User: What stands out at the binding site on the putative ABC transporter ATP-binding protein YxlF from Thomasclavelia ramosa?

Reply: An aspartate, a charged residue at the end of an otherwise greasy strand. The structures and outcomes discussed here all come from computation, with nothing measured.

User: The target is: MIESPAFYPNLSAYDNLKYYCILKGIIDRHKIEEVLEKVKLNNTGKKKFKQFSLGMKQRLGIALVILNNPDFIILDEPINGLDPLGISEIRETLLQLQQENITILISSHILSELYLVANKFGILEGGKIVKELSKEQLDNECSHCLLLKVNDIKKASVLLEEELKTANYKVLNDQEIRLYDYLDAQHIVSKAIVEKGIELYAISEIGVSLEEYFKNIIRDGE

The starting 66-residue minibinder is: PPTDIDIQIMREGDFLAAHLTLKSSGRTIEVLVFADSDEQRERQFARMIEVALGIFEELDARDAAQ

Predicted complex (target, then binder):
Amino acid sequence: MIESPAFYPNLSAYDNLKYYCILKGIIDRHKIEEVLEKVKLNNTGKKKFKQFSLGMKQRLGIALVILNNPDFIILDEPINGLDPLGISEIRETLLQLQQENITILISSHILSELYLVANKFGILEGGKIVKELSKEQLDNECSHCLLLKVNDIKKASVLLEEELKTANYKVLNDQEIRLYDYLDAQHIVSKAIVEKGIELYAISEIGVSLEEYFKNIIRDGE
Amino acid sequence: PPTDIDIQIMREGDFLAAHLTLKSSGRTIEVLVFADSDEQRERQFARMIEVALGIFEELDARDAAQ
């Protein structure tokens, strides 16, 4: 086991990676420029690592791990602590890397960002995989619904059952209904509600959140 | 770690990187862990190394099945 500093604070991004190319025997100097471009650090010039933002430091870390064309990389919480711009830049980097012959395993507690970059998902409980899904399967499992916000839940429920011929809904409170039918036909629902004299405050398409979906899987496994 | 795996560890205040090579096949795994504290970082790193070792075992099993 060999242990060393990851980056030298007084060196640029280029010079830090050049040091590691020398250590690893990588002689293709264009590799450094290619890697820096992939992580969007190609225009940092002589800026010293110690002057990098957190997001820039994390992107240089990603550059380091892809420098030697690995078969597999593991990124644990790669967007933790970043502002929205930093998160967006890492997301773009990961999507670009997805187009290459590198297998990437990513963890994140920000499930919405994980969804945007991953094409396959594993759910762990107690150290065991309890579910493994493609993105398409996850979309199906997180059933989408229409959120209806109305002034009169009773009238809206009657309308749904008698006129729209559906019982596939859930009343959340005095003003909100989750409707699991008519997802491709919101205009039919909104028209029917308004024509019946019910005030429609909002109608929107939402999905079960990834957090709530994950929570339900764990509870079912209890 | 198993004797047939080389591990290089690189540290920078906010993150750890590791380069793992399975000597028998030349297969490589790169690990990057970012955490808020030194203690959390070391725990997460140890967990990610265990994940990497499991991946090497899985790849070996697939290679043997072919």

How do they meet?

Reply: Binder strand 1 pairs with target Ile2 to Ala6, and strand 3 with target Phe72 through that aspartate, Asp76. Binder helix 1 covers target Phe72 and Ile74. Each candidate mutates the parent, the best binder so far.

User: What does I55W do?

Reply: It is predicted to bind worse. Ile55, in helix 1, rests against target Phe72 and Ile74, whereas the tryptophan version has no reliable modelled placement. The large ring may not fit there.

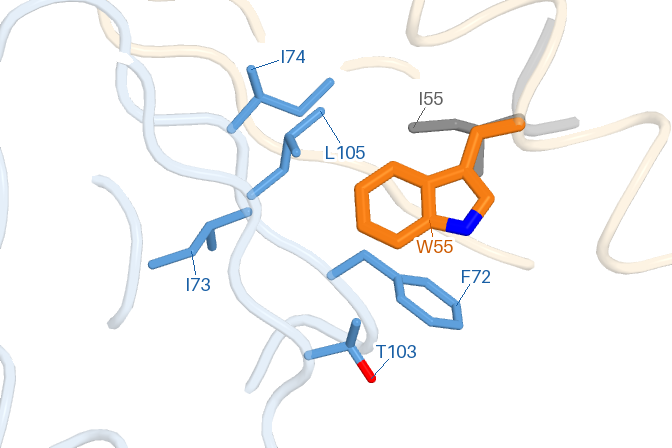
I55W near target Phe72 and Ile74, with the old side chain gray, the new one orange and target residues blue. The close-ups each come from a single predicted structure, whose polar contacts are dashed; the text goes by what most predictions agree on, which may be fewer bonds.

User: And M48Y, in the same helix?

Reply: Predicted binding is stronger, so this becomes the parent. Like methionine, tyrosine touches target Ile74 and Asp76, though binder Gln44 loses its hydrogen bond to Asp76. A rigid ring with a polar tip plausibly suits that mix of greasy and charged neighbours.

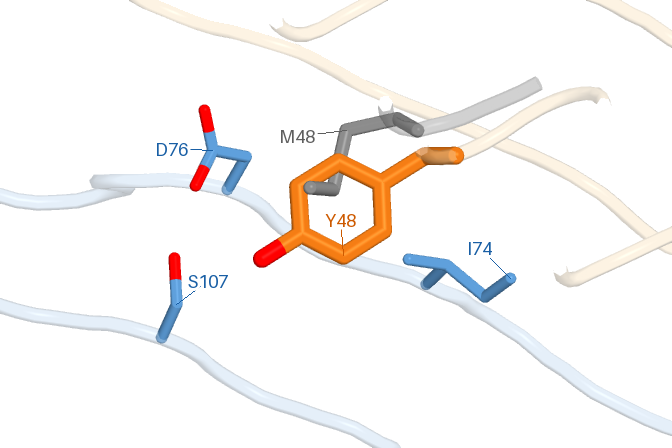
M48Y with target Ile74, Asp76 and Ser107.

User: How about Q8R/V31I/Q44R?

Reply: Predicted binding is about the same, and the parent stays. In strand 1, Arg8 trades glutamine's hydrogen bond to target Lys24 for contact with Ile2. Ile31 in strand 3 still meets target Ile74, and Arg44 in helix 1 forms a salt bridge with Asp76. Gains and losses may cancel.

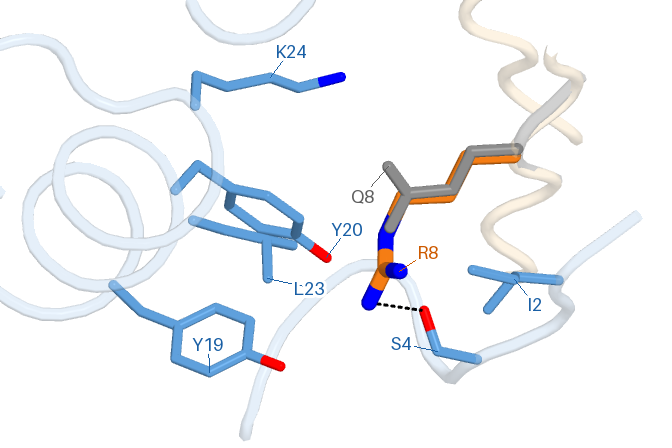
Q8R with target Ile2, Tyr20 and Lys24.

User: What happens with R11Q/H19F/R27V?

Reply: This candidate is predicted to bind far worse, and its position on the target is uncertain. In the parent, Arg11 in strand 1 forms a salt bridge with target Glu3, His19 in strand 2 grazes Tyr20 and Lys24, and Arg27 in strand 3 brushes Asp71. Removing positive charges near target acids could hurt, but no mutation can be singled out.

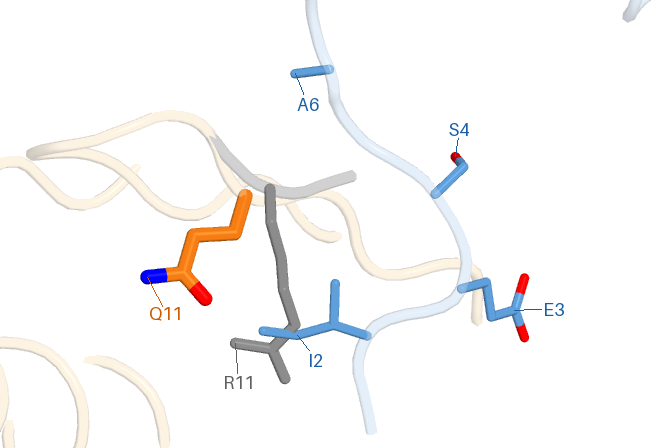
R11Q with target Glu3, Ser4 and Ala6.

User: And Q8R/E30W?

Reply: Predicted binding is weaker. The parent's Gln8 hydrogen-bonds to target Lys24, and its Glu30, in strand 3, lies against Val65 and Pro70. The candidate yields no trustworthy complex, so its contacts cannot explain the decline.

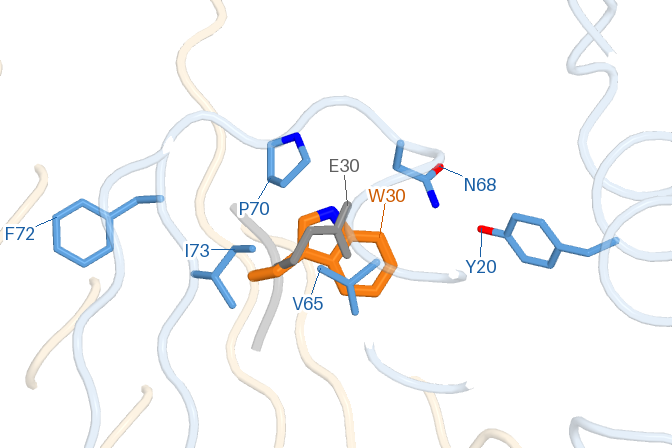
E30W with target Tyr20, Val65 and Pro70.

User: What about M10F/E12S/E30W?

Reply: It is predicted to bind better and becomes the parent. Trp30 keeps the backbone pairing and the contacts with target Val65 and Pro70, and adds Leu64 and Asn68. In strand 1, Phe10 retains methionine's contacts with target Ala6 and Tyr20 and adds Ser4, while Ser12 largely lets go of Phe49. Binder Asp14 also gains a salt bridge with target Lys57.

Aromatic rings seem suited to this mostly nonpolar surface, but the credit belongs to the set. E30W also appears in the weaker preceding candidate, so its companions apparently matter.

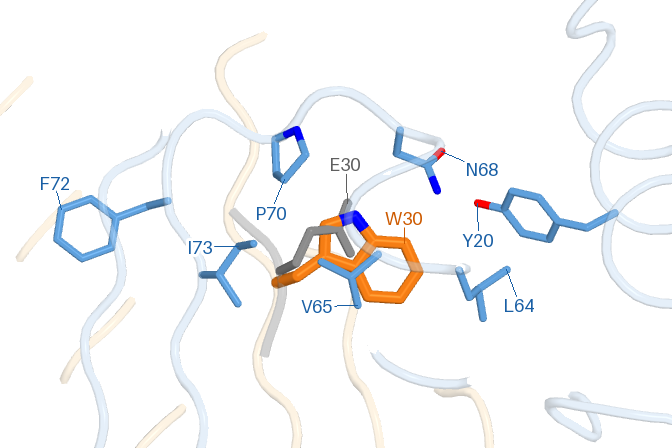
E30W with target Leu64, Val65, Asn68 and Pro70.

User: What does V31L/V33A do in strand 3?

Reply: It weakens predicted binding. Leu31 still reaches target Ile74, but Ala33 loses most of valine's contact with Asp76, and binder Thr28 drops a backbone hydrogen bond to target Asp71. Valine's branched shape favors strands, so either replacement might loosen this one.

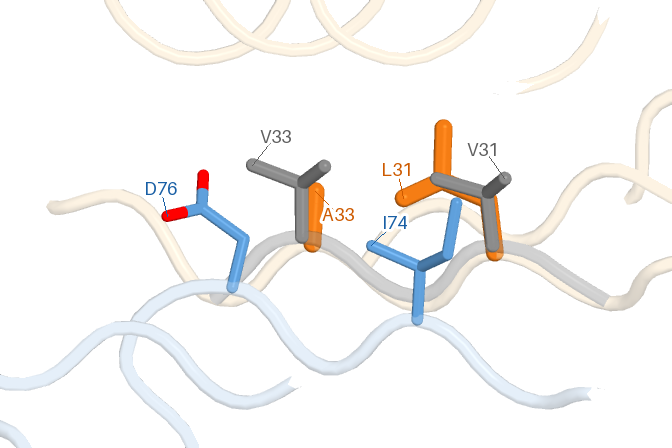
V31L/V33A with target Ile74 and Asp76.

User: And G13E/L22H?

Reply: The pair is predicted to bind better and is carried forward. Neither position 13, in a loop, nor position 22, in strand 2, has a lasting target contact before or after. The contacts leave this gain unexplained.

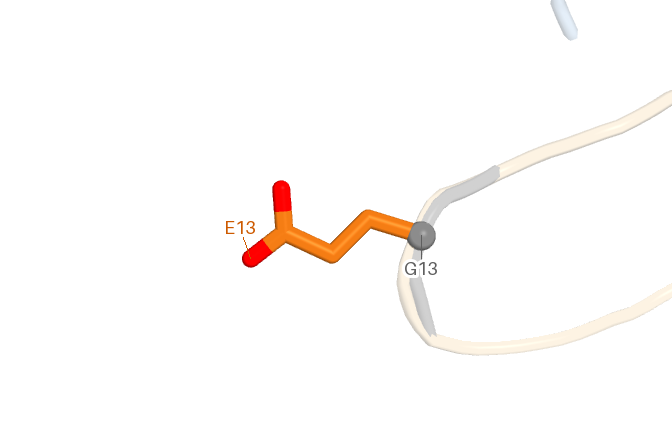
G13E, with no target residue close enough to draw.

User: How does V31S fare?

Reply: Predicted binding is weaker. Serine hardly reaches target Ile74, which valine covers, and a new hydrogen bond from binder Tyr48 to target Asp76 does not compensate. A small polar group probably leaves too much of that isoleucine bare.

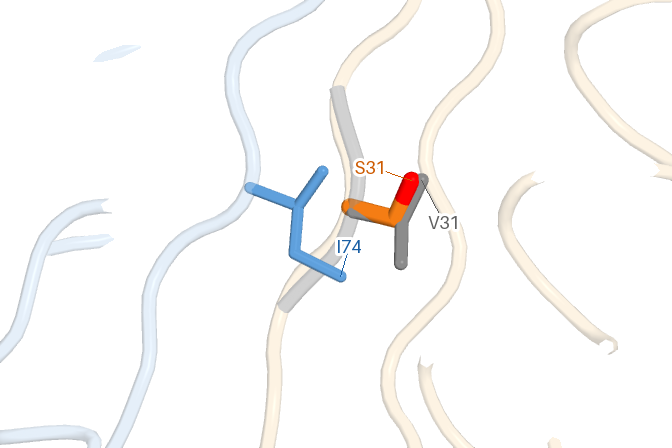
V31S with target Ile74.

User: What about I29M/L32T, also in strand 3?

Reply: They are predicted to bind worse. Met29 keeps target Phe72 but loses Ile74. Thr32 preserves the strand pairing and the Leu75 contact and adds a hydrogen bond to the target's Ile74 backbone, but gives up leucine's reach to Ile62 and Val65. Lost nonpolar contact at either position is a likely cause.

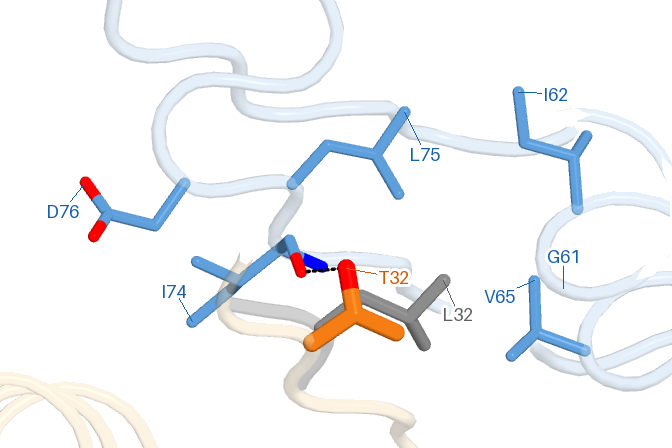
L32T with target Ile62, Val65, Ile74 and Leu75.

User: And H19E/V31I/G54S?

Reply: Predicted binding is essentially unchanged, so the parent stands. Glu19 forms a salt bridge with target Lys24, where histidine only skims Tyr20 and Asn68. Ile31 keeps valine's contact with target Ile74, and position 54 in helix 1 makes no steady contact either way. The added charge pair brings no evident net benefit.

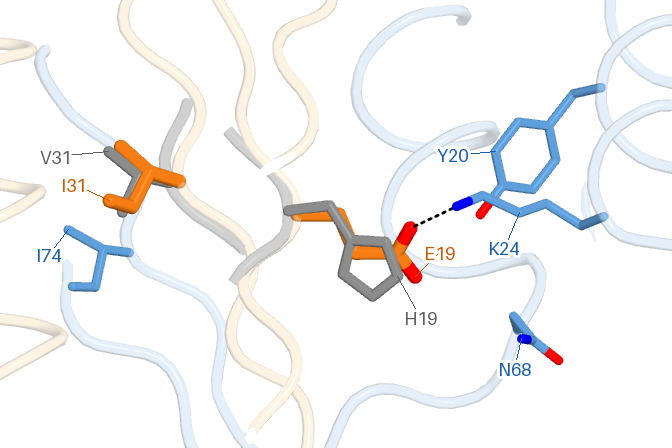
H19E/V31I with target Tyr20, Lys24, Asn68 and Ile74.

User: What comes of I9H/R11W/R27Y?

Reply: Predicted binding is stronger, making this the parent. His9 in strand 1 keeps isoleucine's contacts with target Met1 and Glu3. Trp11 gives up the Glu3 salt bridge but lies against target Ser4 and Pro5, with an extra hydrogen bond to the Ser4 backbone. Tyr27 sits against target Asp71, which arginine only brushes, and neighbouring binder Thr28 gains hydrogen bonds to that aspartate. A snugger fit along either strand could explain the gain.

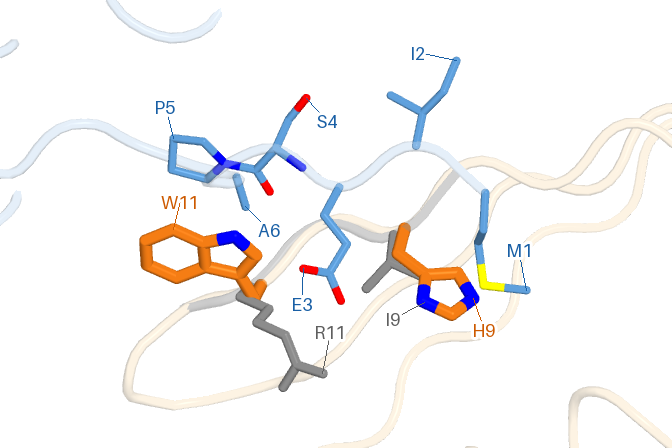
R11W/I9H with target Met1, Glu3, Ser4 and Pro5.

User: How about Q8R/H9I/H19E?

Reply: This candidate is predicted to bind about as well as the parent, which stays. Arg8 replaces the hydrogen bond to target Lys24 with a nearby like charge, while Glu19 forms a salt bridge with that lysine and a hydrogen bond with Tyr20, perhaps offsetting the repulsion. Ile9 makes the same contacts as histidine. Binder Thr28 loses its added hydrogen bonds to target Asp71.

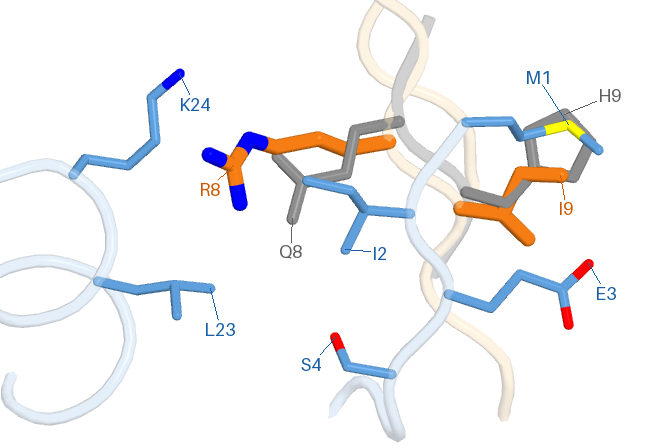
H9I/Q8R with target Met1, Ile2, Glu3 and Lys24.

User: And R47K/I55V, in helix 1?

Reply: Predicted binding holds level, and neither is kept. Lys47 loses only arginine's faint touch on target Gly127, and Val55 meets Phe72 as isoleucine does. Both swaps are conservative, and position 55 seems to tolerate a slightly smaller side chain.

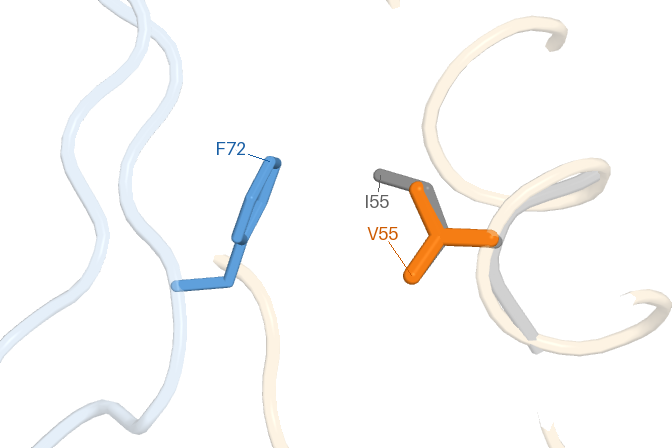
I55V with target Phe72.

User: What does Q8R/H9I/Q44R do?

Reply: It is predicted to bind worse. Ile9 keeps histidine's contacts, and Arg44 turns a slight touch on target Asp76 into a salt bridge. Arg8 again loses the hydrogen bond and sits near the positive target Lys24, now without Glu19 to balance it. That repulsion may contribute, though Arg44 could also be responsible.

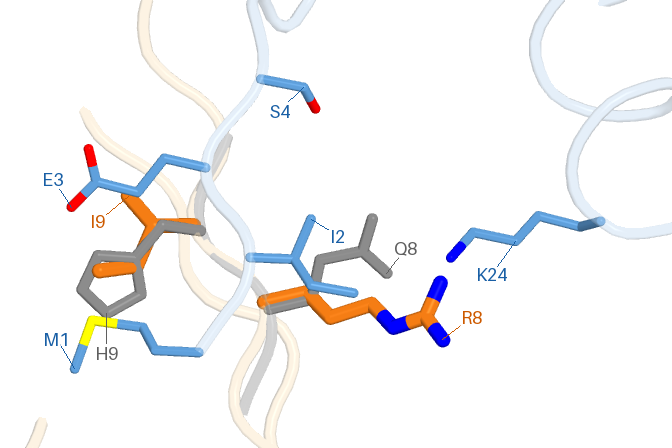
H9I/Q8R with target Ile2, Glu3 and Lys24.

User: And W11R by itself?

Reply: Predicted binding barely moves, so Trp11 remains. Arginine restores the salt bridge with target Glu3 and gives up the ring's contacts with Ser4 and Pro5, while the backbone pairing persists. The two look like comparable solutions, which suggests that tryptophan alone does not account for the gain from I9H/R11W/R27Y.

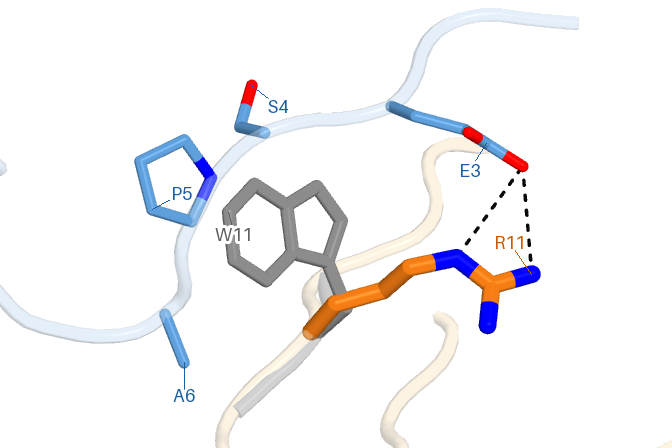
W11R with target Glu3, Ser4, Pro5 and Ala6.

User: Which design is best overall?

Reply: The one combining M48Y, M10F/E12S/E30W, G13E/L22H and I9H/R11W/R27Y. It is predicted to bind far better than the start, with a confidently modelled interface.

Its sequence is: PPTDIDIQHFWSEDFLAAHLTHKSSGYTIWVLVFADSDEQRERQFARYIEVALGIFEELDARDAAQ

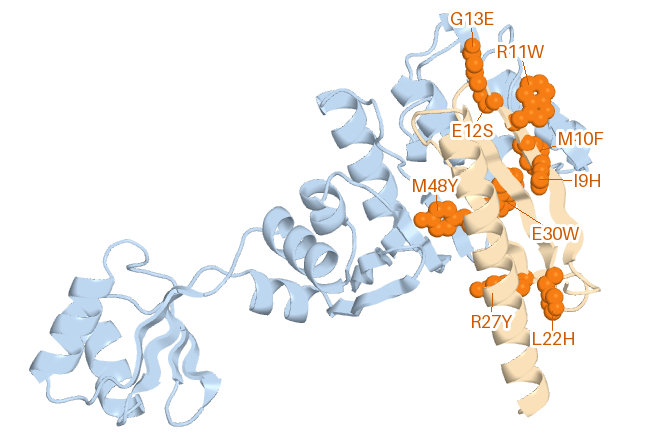
The whole final complex, with the target pale blue, the binder pale orange and side chains that differ from the start as orange spheres.

User: So what does this target want from a binder?

Reply: The predictions favor backbone pairing along both target segments, binder residues 9 to 11 with Ile2 to Ala6 and binder residues 28 to 34 with Asp71 to Asp76, backed by nonpolar side chains. On the binder, that means Ile29, valine or isoleucine at 31, Leu32 and Val33, plus isoleucine or valine at 55 over target Phe72. Binder Phe15 and Phe34 stay in contact too, though no candidate varies them.

Tyr48, over target Ile74 and Asp76, is the one gain tied to a single mutation. Binder Phe10, Tyr27 and Trp30 are favored as parts of groups, and position 11 accepts arginine or tryptophan.

The predictions argue against tryptophan at 55 and serine at 31 and, less certainly, against shortening side chains at 32 and 33 or placing an unbalanced positive charge beside target Lys24. Candidates that add salt bridges from binder positions 19 or 44 show no gain in predicted binding, so close nonpolar packing along the paired strands looks like the priority.